Designing an antibody Fv against a head-tail connector protein

The target was a head-tail connector protein from Alphaproteobacteria: MTDLSALKLHLRLDADDTSEDTLLEAKLAAATAMARAYTGTSRTGPVRDEAILKIAAELYENREADAAPVEALRLLDPFRNWTFG

The starting Fv, numbered sequentially along each chain, was: VH: EVQLQESGPSLVKPSQTLSLTCSVTGDSVTSVMWSWIRKFPGNKLEYMGYIEDDGETSYHPSLKSRISITRDTSKNQYYLQLNSVTTEDTATYYCARHPFDYWGQGTSVTVSS VL: DIVLTQSPATLSVTPGDSVSLSCRASQSVIYALHWYQQKSHESPRLLIKYANMLDSGIPSRFSGSGSGTDFTLSINSVETEDFGMYFCQQSLTDTYTFGGGTKLEIK

Structure prediction before any mutation:
């Protein structure tokens, strides 16, 4: 699950603190779009959800966005060719 | 391995419908998102749209009124229909698998009277 | 739409030269920028994904850098098989767009 609640939990932010909700939603949306483009699918799953949360967290923590979150993207590698033949 | 091949007419008259087929081997048209991309004279590439693994489609807004992407899973093919073509639709048309790691060879289509 | 502007339009070099190709986005695409090569009579070939991740089987003389709005494709010691068109493409949104291309040609 990749909602605002899950991202706050991942970042260890207070769930009741809404002061950055707009920013966090934007980072989550960008991370979701990156995962879709990387894998070529919108299929959900626990590993994909974890990758999205890691990408969003990196975008939040590195607001100048100066490098691709390669480690988080590579979690998606198994999903790039879901069928094996 | 994964191979894509476009097929269809090379000449279409203005106001007609352009219909193209992408035949896929080495993968399933239900595995990931599959797209159509065209290259105009002058080397300008334009993304046209995709069909998702679940059959949902997304189209470039400029084409949304004229474009349809469909598939036939039993033949492992997907299709482009572009209605009401004009000479501005003259291009080389490619099918491609997301994340654009496999492309067909392209098929040249001329729209002319 | 996110407009990608590539420069120069044409780059004439001698094999062995090192070159850099520019792609500038009309708004930040973060890292969601990819590079393709298209040689005469061939389909596009993915070179670089996510600004700097070399695709499998691509020679290490190719590299990518940049983020946000300014991106560079570098070729260290151009080889004769490298001549052709180079395109950037963004995937920040589902309305993917391509740059106008840079033609790399022999001097």
């Amino acid at each position: 699950m990749t909602d605002l609640s899950a991202l706050k939990l991942h970042l260890r932010l207070d769930a009741d603190d809404t002061s950055e909700d707009t920013l966090l939603e934007a980072k989550l949306a960008a991370a979701t779009a990156m995962a879709r483009a990387y894998t070529g699918t919108s299929r959900t799953g626990p590993v994909r959800d974890e990758a999205i949360l890691k990408i969003a967290a990196e975008l939040y923590e590195n607001r100048e966005a100066d490098a691709a979150p390669v480690e988080a993207l590579r979690l998606l590698d198994p999903f790039r060719n879901w069928t094996f033949g | 391995e994964v191979q894509l091949q476009e097929s269809g007419p090379s000449l279409v008259k203005p106001s007609q419908t352009l219909s193209l087929t992408c035949s896929v081997t080495g993968d399933s048209v239900t595995s990931v998102m599959w797209s159509w991309i065209r290259k105009f004279p002058g080397n300008k590439l334009e993304y046209m749209g995709y069909i998702e693994d679940d059959g949902e489609t997304s189209y470039h807004p400029s084409l949304k009124s004229r474009i349809s992407i469909t598939r036939d899973t039993s033949k492992n093919q997907y299709y482009l229909q572009l209605n009401s073509v004009t000479t501005e639709d003259t291009a080389t048309y490619y099918c491609a698998r997301h994340p654009f790691d496999y492309w067909g060879q392209g098929t040249s289509v001329t729209v002319s009277s | 739409d996110i407009v990608l502007t590539q420069s120069p339009a044409t780059l004439s070099v001698t094999p062995g030269d090192s070159v850099s190709l520019s792609c500038r986005a009309s708004q930040s695409v973060i890292y969601a920028l990819h590079w393709y090569q298209q040689k005469s009579h061939e389909s596009p070939r993915l070179l670089i994904k996510y600004a700097n991740m070399l695709d499998s089987g691509i020679p290490s003389r190719f590299s990518g850098s940049g983020s946000g709005t300014d991106f560079t494709l570098s070729i260290n010691s151009v080889e004769t098989e490298d001549f052709g068109m180079y395109f950037c493409q963004q995937s920040l949104t589902d309305t993917y767009t391509f740059g106008g291309g840079t033609k790399l040609e022999i001097k």

Every structure and every effect on binding described here was predicted by computer rather than measured.

Round 1. The heavy chain took Y to R at position 50 and E to R at 52, and the light chain Y to R at 31 and L to A at 92. Predicted binding was reduced, so the starting design remained the baseline. Neither version could be placed reliably on the target, leaving no contacts to explain why.

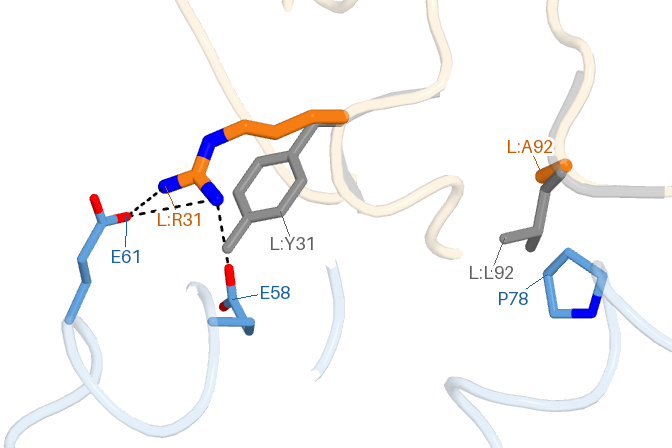
Light Y to R at 31 and L to A at 92 are shown with target E58, E61 and P78, the old binder overlaid on the new pose (old side chains gray, new orange, target residues blue). Throughout, dashed lines are the polar contacts of just the one model drawn; some don't hold up in repeat predictions, and the text doesn't count them.

Round 2. The mutations were heavy H to N at position 98 and P to L at 99, with light I to V at 30 and D to E at 55. Predicted binding was essentially unchanged, and the baseline stayed. The binding mode was still uncertain.

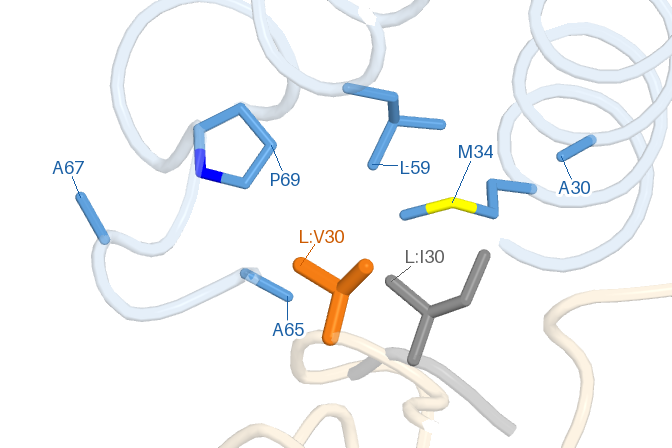
Light I to V at 30 appears with target A30, M34 and L59.

Round 3. Heavy M to Y at position 33 and E to Y at 52 came with light D to N at 55. This design was predicted to bind worse and was dropped. Again there was no dependable pose to interpret.

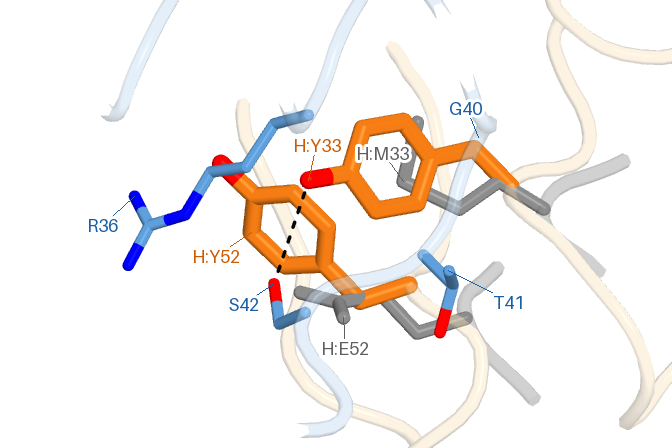
Heavy M to Y at 33 and E to Y at 52 appear with target R36, G40, T41 and S42.

Round 4. Heavy H to Q at position 98 joined light Y to F at 31 and N to S at 52. Predicted binding was improved, making this the baseline. A defined pose emerged, with light F31 against target M34, L59, A67, A68 and P69, a nonpolar patch that plausibly suited a ring without a hydroxyl. Heavy Q98 only grazed target G40, and light S52 had no consistent partner, but none of the mutations was tested alone.

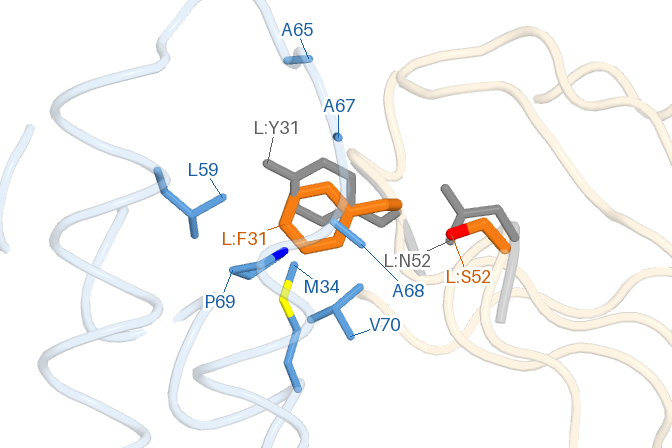
Light Y to F at 31 and N to S at 52 are drawn with target M34, L59 and A67 to V70.

Round 5. The only mutation was light F to M at position 31. Predicted binding was weaker, and phenylalanine stayed. With methionine the pose became uncertain again, suggesting that the patch around target L59 needed a broad, rigid ring as well as hydrophobicity.

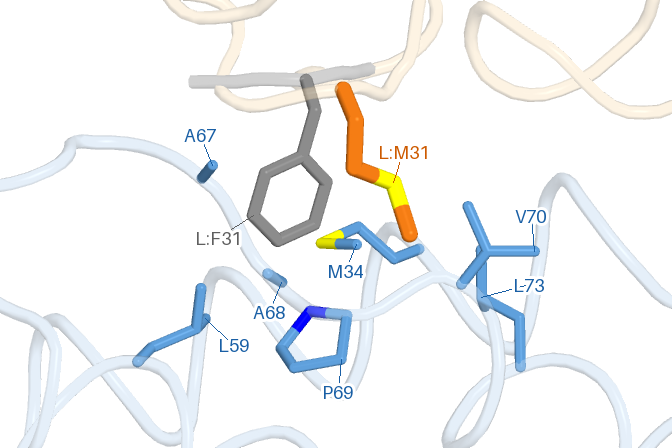
Light F to M at 31 is shown with target M34, L59, A68 and P69.

Round 6. Heavy Y to G at position 50 and P to I at 99 accompanied light I to K at 30 and Y to N at 96. The result was expected to be a much weaker binder and was discarded. No reliable pose survived. Light I30 had rested on target M34 and L59, where a charge was probably unwelcome, and heavy P99 on target Y38 and R80. The replaced tyrosines had only brushed the target, and no single cause could be assigned.

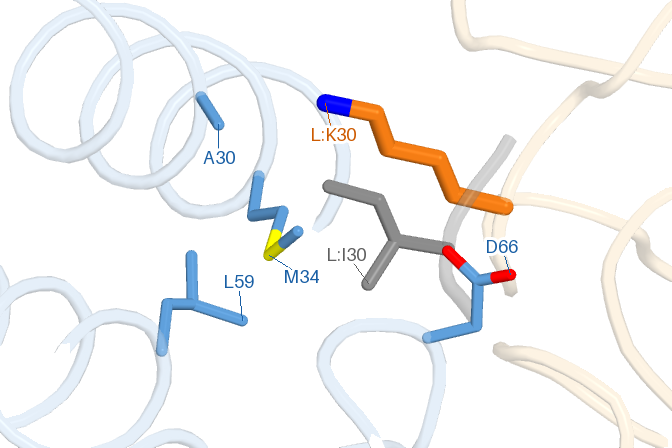
Light I to K at 30 appears with target A30, M34, L59 and D66.

Round 7. The heavy chain took M to F at position 33 and D to G at 101, and the light chain I to V at 30 and T to P at 95. Predicted binding was stronger, and all four entered the baseline. Heavy F33 kept methionine's packing on target R36, G40 and T41 and its backbone hydrogen bond with G40, while also reaching S42. The ring may have fitted this loop better, though its share was not isolated. Nearby, the heavy S31 backbone gained a hydrogen bond to target R43. Light V30 kept target L59 but lost M34, and light P95 made no lasting contact. The gain came despite losing salt bridges from heavy D101 and light D55 to target R80, and from light D94 to target R36.

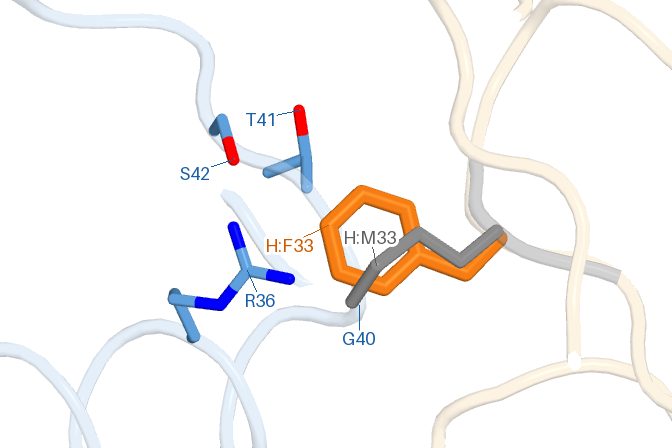
Heavy M to F at 33 is drawn with target R36, G40, T41 and S42.

Round 8. Heavy S to I at position 31 and D to K at 53 were combined with light S to P at 52. Predicted binding was sharply reduced, and the baseline held. The pose became unreliable. Heavy D53 had hydrogen-bonded to target T41 and formed a salt bridge with R43, so reversing its charge was a likely contributor.

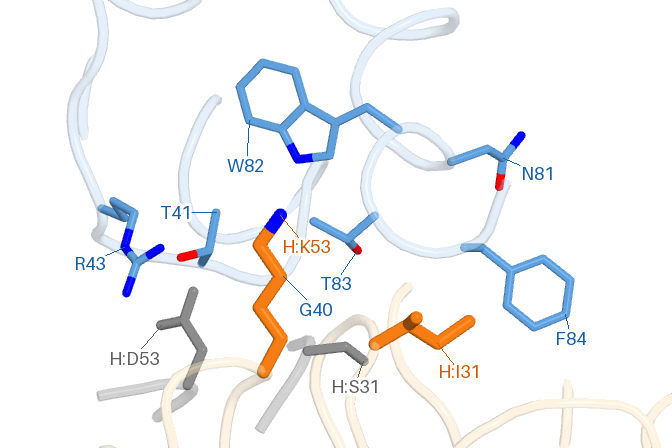
Heavy D to K at 53 and S to I at 31 appear with target T41, R43 and W82.

Round 9. Light Y to R at position 50 was tried alone. It was predicted to bind far worse and was not kept. The tyrosine had lain against target M34, Y38 and L73, hydrogen-bonding to the backbones of M34 and Y38. Arginine instead paired with target D77 and leaned on W82, and the pose shifted. Apparently a flexible, charged side chain could not replace that ring and hydroxyl.

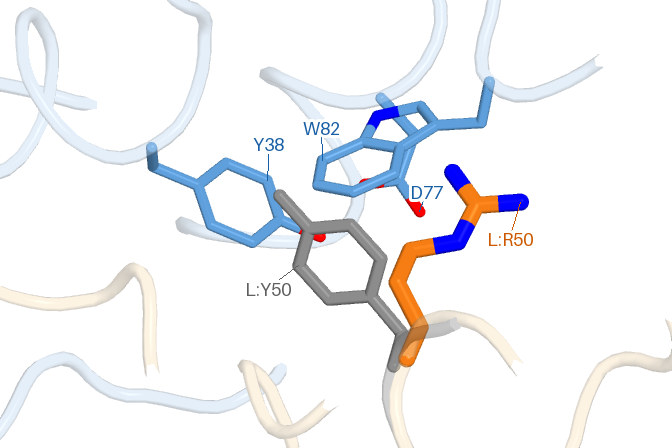
Light Y to R at 50 is shown with target Y38, D77 and W82, the old binder overlaid on the new pose.

Round 10. Heavy F to Y at position 33 came with light F to Y at 31 and S to N at 91. Predicted binding was much weaker, leaving the baseline in place. Heavy Y33 added hydrogen bonds to target R36 and S42, evidently not enough to carry the set. Light Y31 traded target D66 and A67 for M34, light V30 lost target L59, and light N91 merely skimmed target A37. A hydroxyl may have unsettled the nonpolar patch.

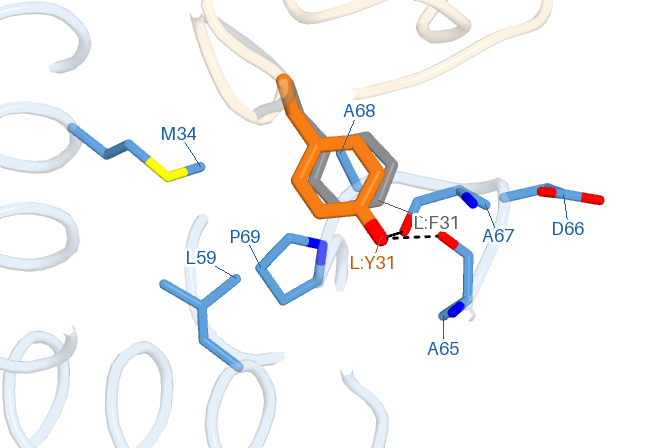
Light F to Y at 31 appears with target M34, L59, D66 and A67.

Round 11. The light chain took D to E at position 55 and S to T at 91. The design was expected to be a stronger binder and became the baseline. Light T91 packed against target A37, which serine had scarcely reached, while the longer light E55 just reached target R80. Threonine's extra methyl plausibly suited the alanine, but either mutation could have been responsible.

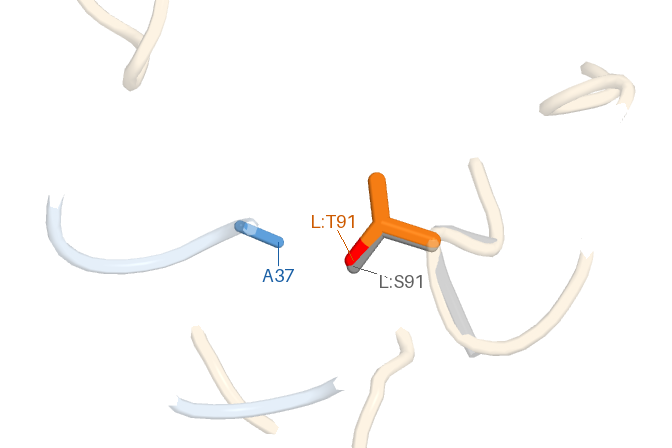
Light S to T at 91 is drawn with target A37.

Round 12. Light F to M at position 31 was tried on this newer baseline. Predicted binding was greatly reduced, so the ring was retained. Methionine held target A67 and A68 but lost L59, A65, D66 and P69, apparently too slender to cover the patch.

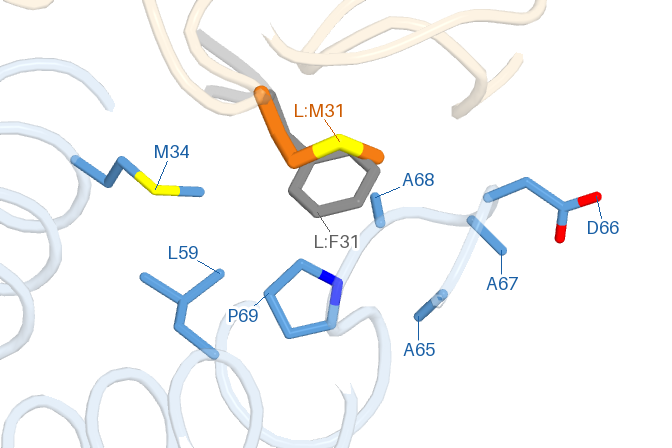
Light F to M at 31 is shown with target L59 and A65 to P69.

Round 13. The heavy chain received D to S at position 27, F to Y at 33, D to T at 53 and F to H at 100. This variant was predicted to bind much worse and was set aside. It had no trustworthy pose. Heavy D27 had lacked a stable contact and heavy F100 had touched only lightly, so suspicion fell on the lost salt bridge to target R43 and the added hydroxyl at heavy 33.

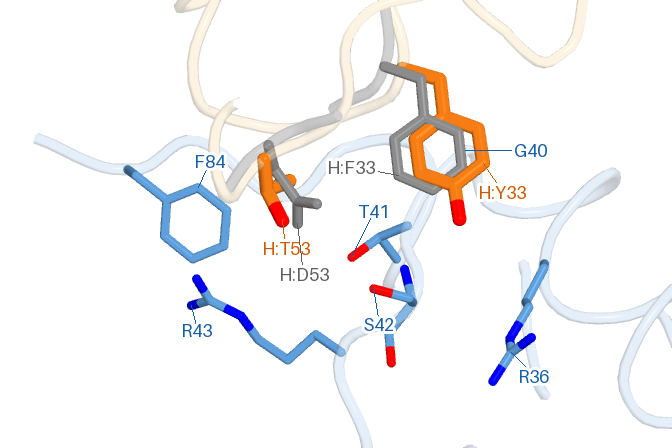
Heavy F to Y at 33 and D to T at 53 appear with target R36, T41 and R43.

Round 14. Heavy P to A at position 99 and Y to I at 102 joined light A to G at 32 and Y to P at 50. Predicted binding was far weaker, and none was kept. Light P50 still met target Y38 but lacked tyrosine's hydrogen bonds and its packing on M34 and L73. Heavy A99 gave up target Y38, T39 and R80, and light F31 lost target L59. New heavy-chain contacts with target W82 to F84 seemingly could not compensate.

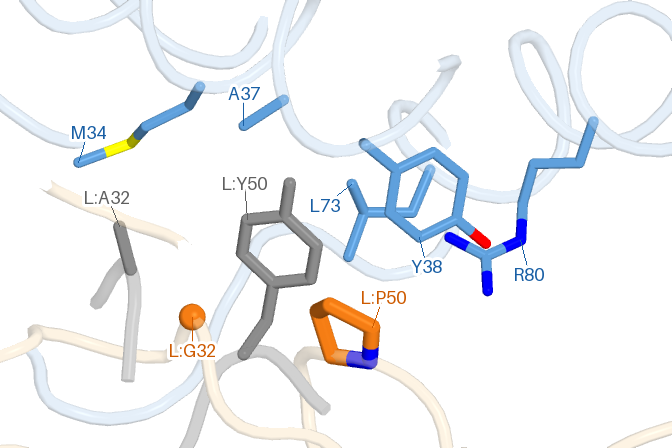
Light Y to P at 50 and A to G at 32 are drawn with target M34, Y38 and L73.

Round 15. Heavy P to I at position 99 was tried alone. Predicted binding was improved, giving a new baseline. Proline had contacted target Y38, T39 and R80, whereas isoleucine settled on R36 and A37. Heavy Q98 gained hydrogen bonds to the target backbone at T39 and F79, perhaps because removing proline let the binder's loop adjust. The same mutation had appeared in round 6, where its companions or the earlier background presumably hid its value.

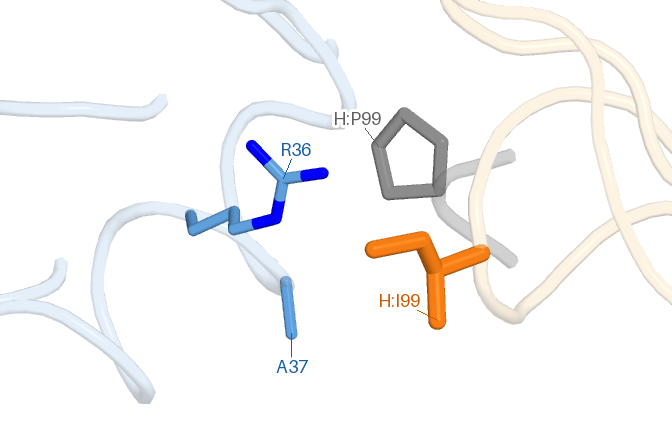
Heavy P to I at 99 is shown with target R36 and A37, the old binder overlaid on the new pose.

Round 16. Heavy D to G at position 27 and F to S at 100 came with light F to Y at 31 and S to L at 52. The design was predicted to bind worse, and the baseline stood. Heavy F100 had packed against target A37, Y38 and R80, but serine only grazed R80, and heavy Q98 exchanged its bonds to target T39 and F79 for one to A37. Light Y31 kept the ring's contacts and added a hydrogen bond to the backbone of target A67, while light L52 met target A67 and A68. Losing the heavy-chain ring seemed the likeliest cause.

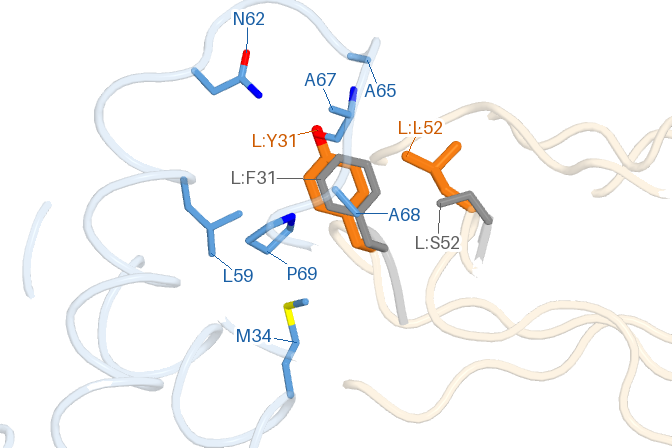
Light F to Y at 31 and S to L at 52 appear with target L59, A67, A68 and P69.

The best design came from round 15 and was expected to be a far stronger binder than the start: VH: EVQLQESGPSLVKPSQTLSLTCSVTGDSVTSVFWSWIRKFPGNKLEYMGYIEDDGETSYHPSLKSRISITRDTSKNQYYLQLNSVTTEDTATYYCARQIFGYWGQGTSVTVSS VL: DIVLTQSPATLSVTPGDSVSLSCRASQSVVFALHWYQQKSHESPRLLIKYASMLESGIPSRFSGSGSGTDFTLSINSVETEDFGMYFCQQTLTDPYTFGGGTKLEIK

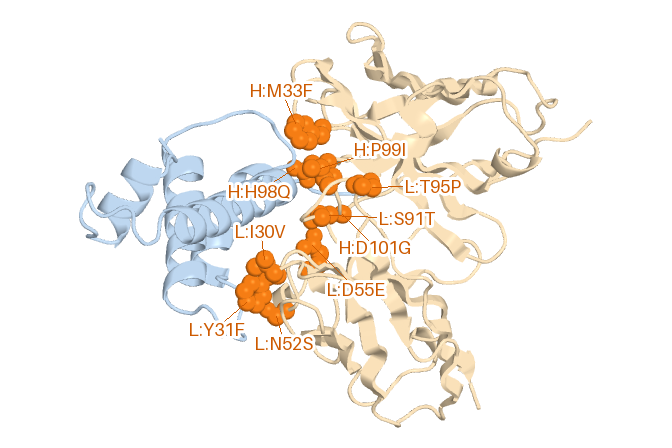
The whole final complex is shown with the target pale blue, the binder pale orange and side chains that differ from the start as orange spheres.

In the light chain, the predictions favored phenylalanine at 31 over target L59 and A67 to P69, with a nonpolar neighbor at 30. They also favored tyrosine at 50, packing on target M34, Y38 and L73 while hydrogen-bonding to the backbone. Single mutations supported both rings, whereas threonine at 91 was supported only as part of a pair.

In the heavy chain, they favored isoleucine at 99 against target R36 and A37. Less direct evidence pointed to glutamine at 98 for bonds to the target backbone, phenylalanine at 100 on target Y38 and R80, phenylalanine at 33 along target G40 to S42, and an acid at 53 facing target R43.

The predictions argued against methionine at light 31 and arginine at light 50. From combined mutations, they also cautioned against lysine at light 30 or heavy 53, shrinking the contacting rings, and tyrosine at light 31 or heavy 33. Overall, they favored well-fitted nonpolar surfaces backed by bonds to the target backbone, and extra polar contacts were no guarantee of stronger predicted binding.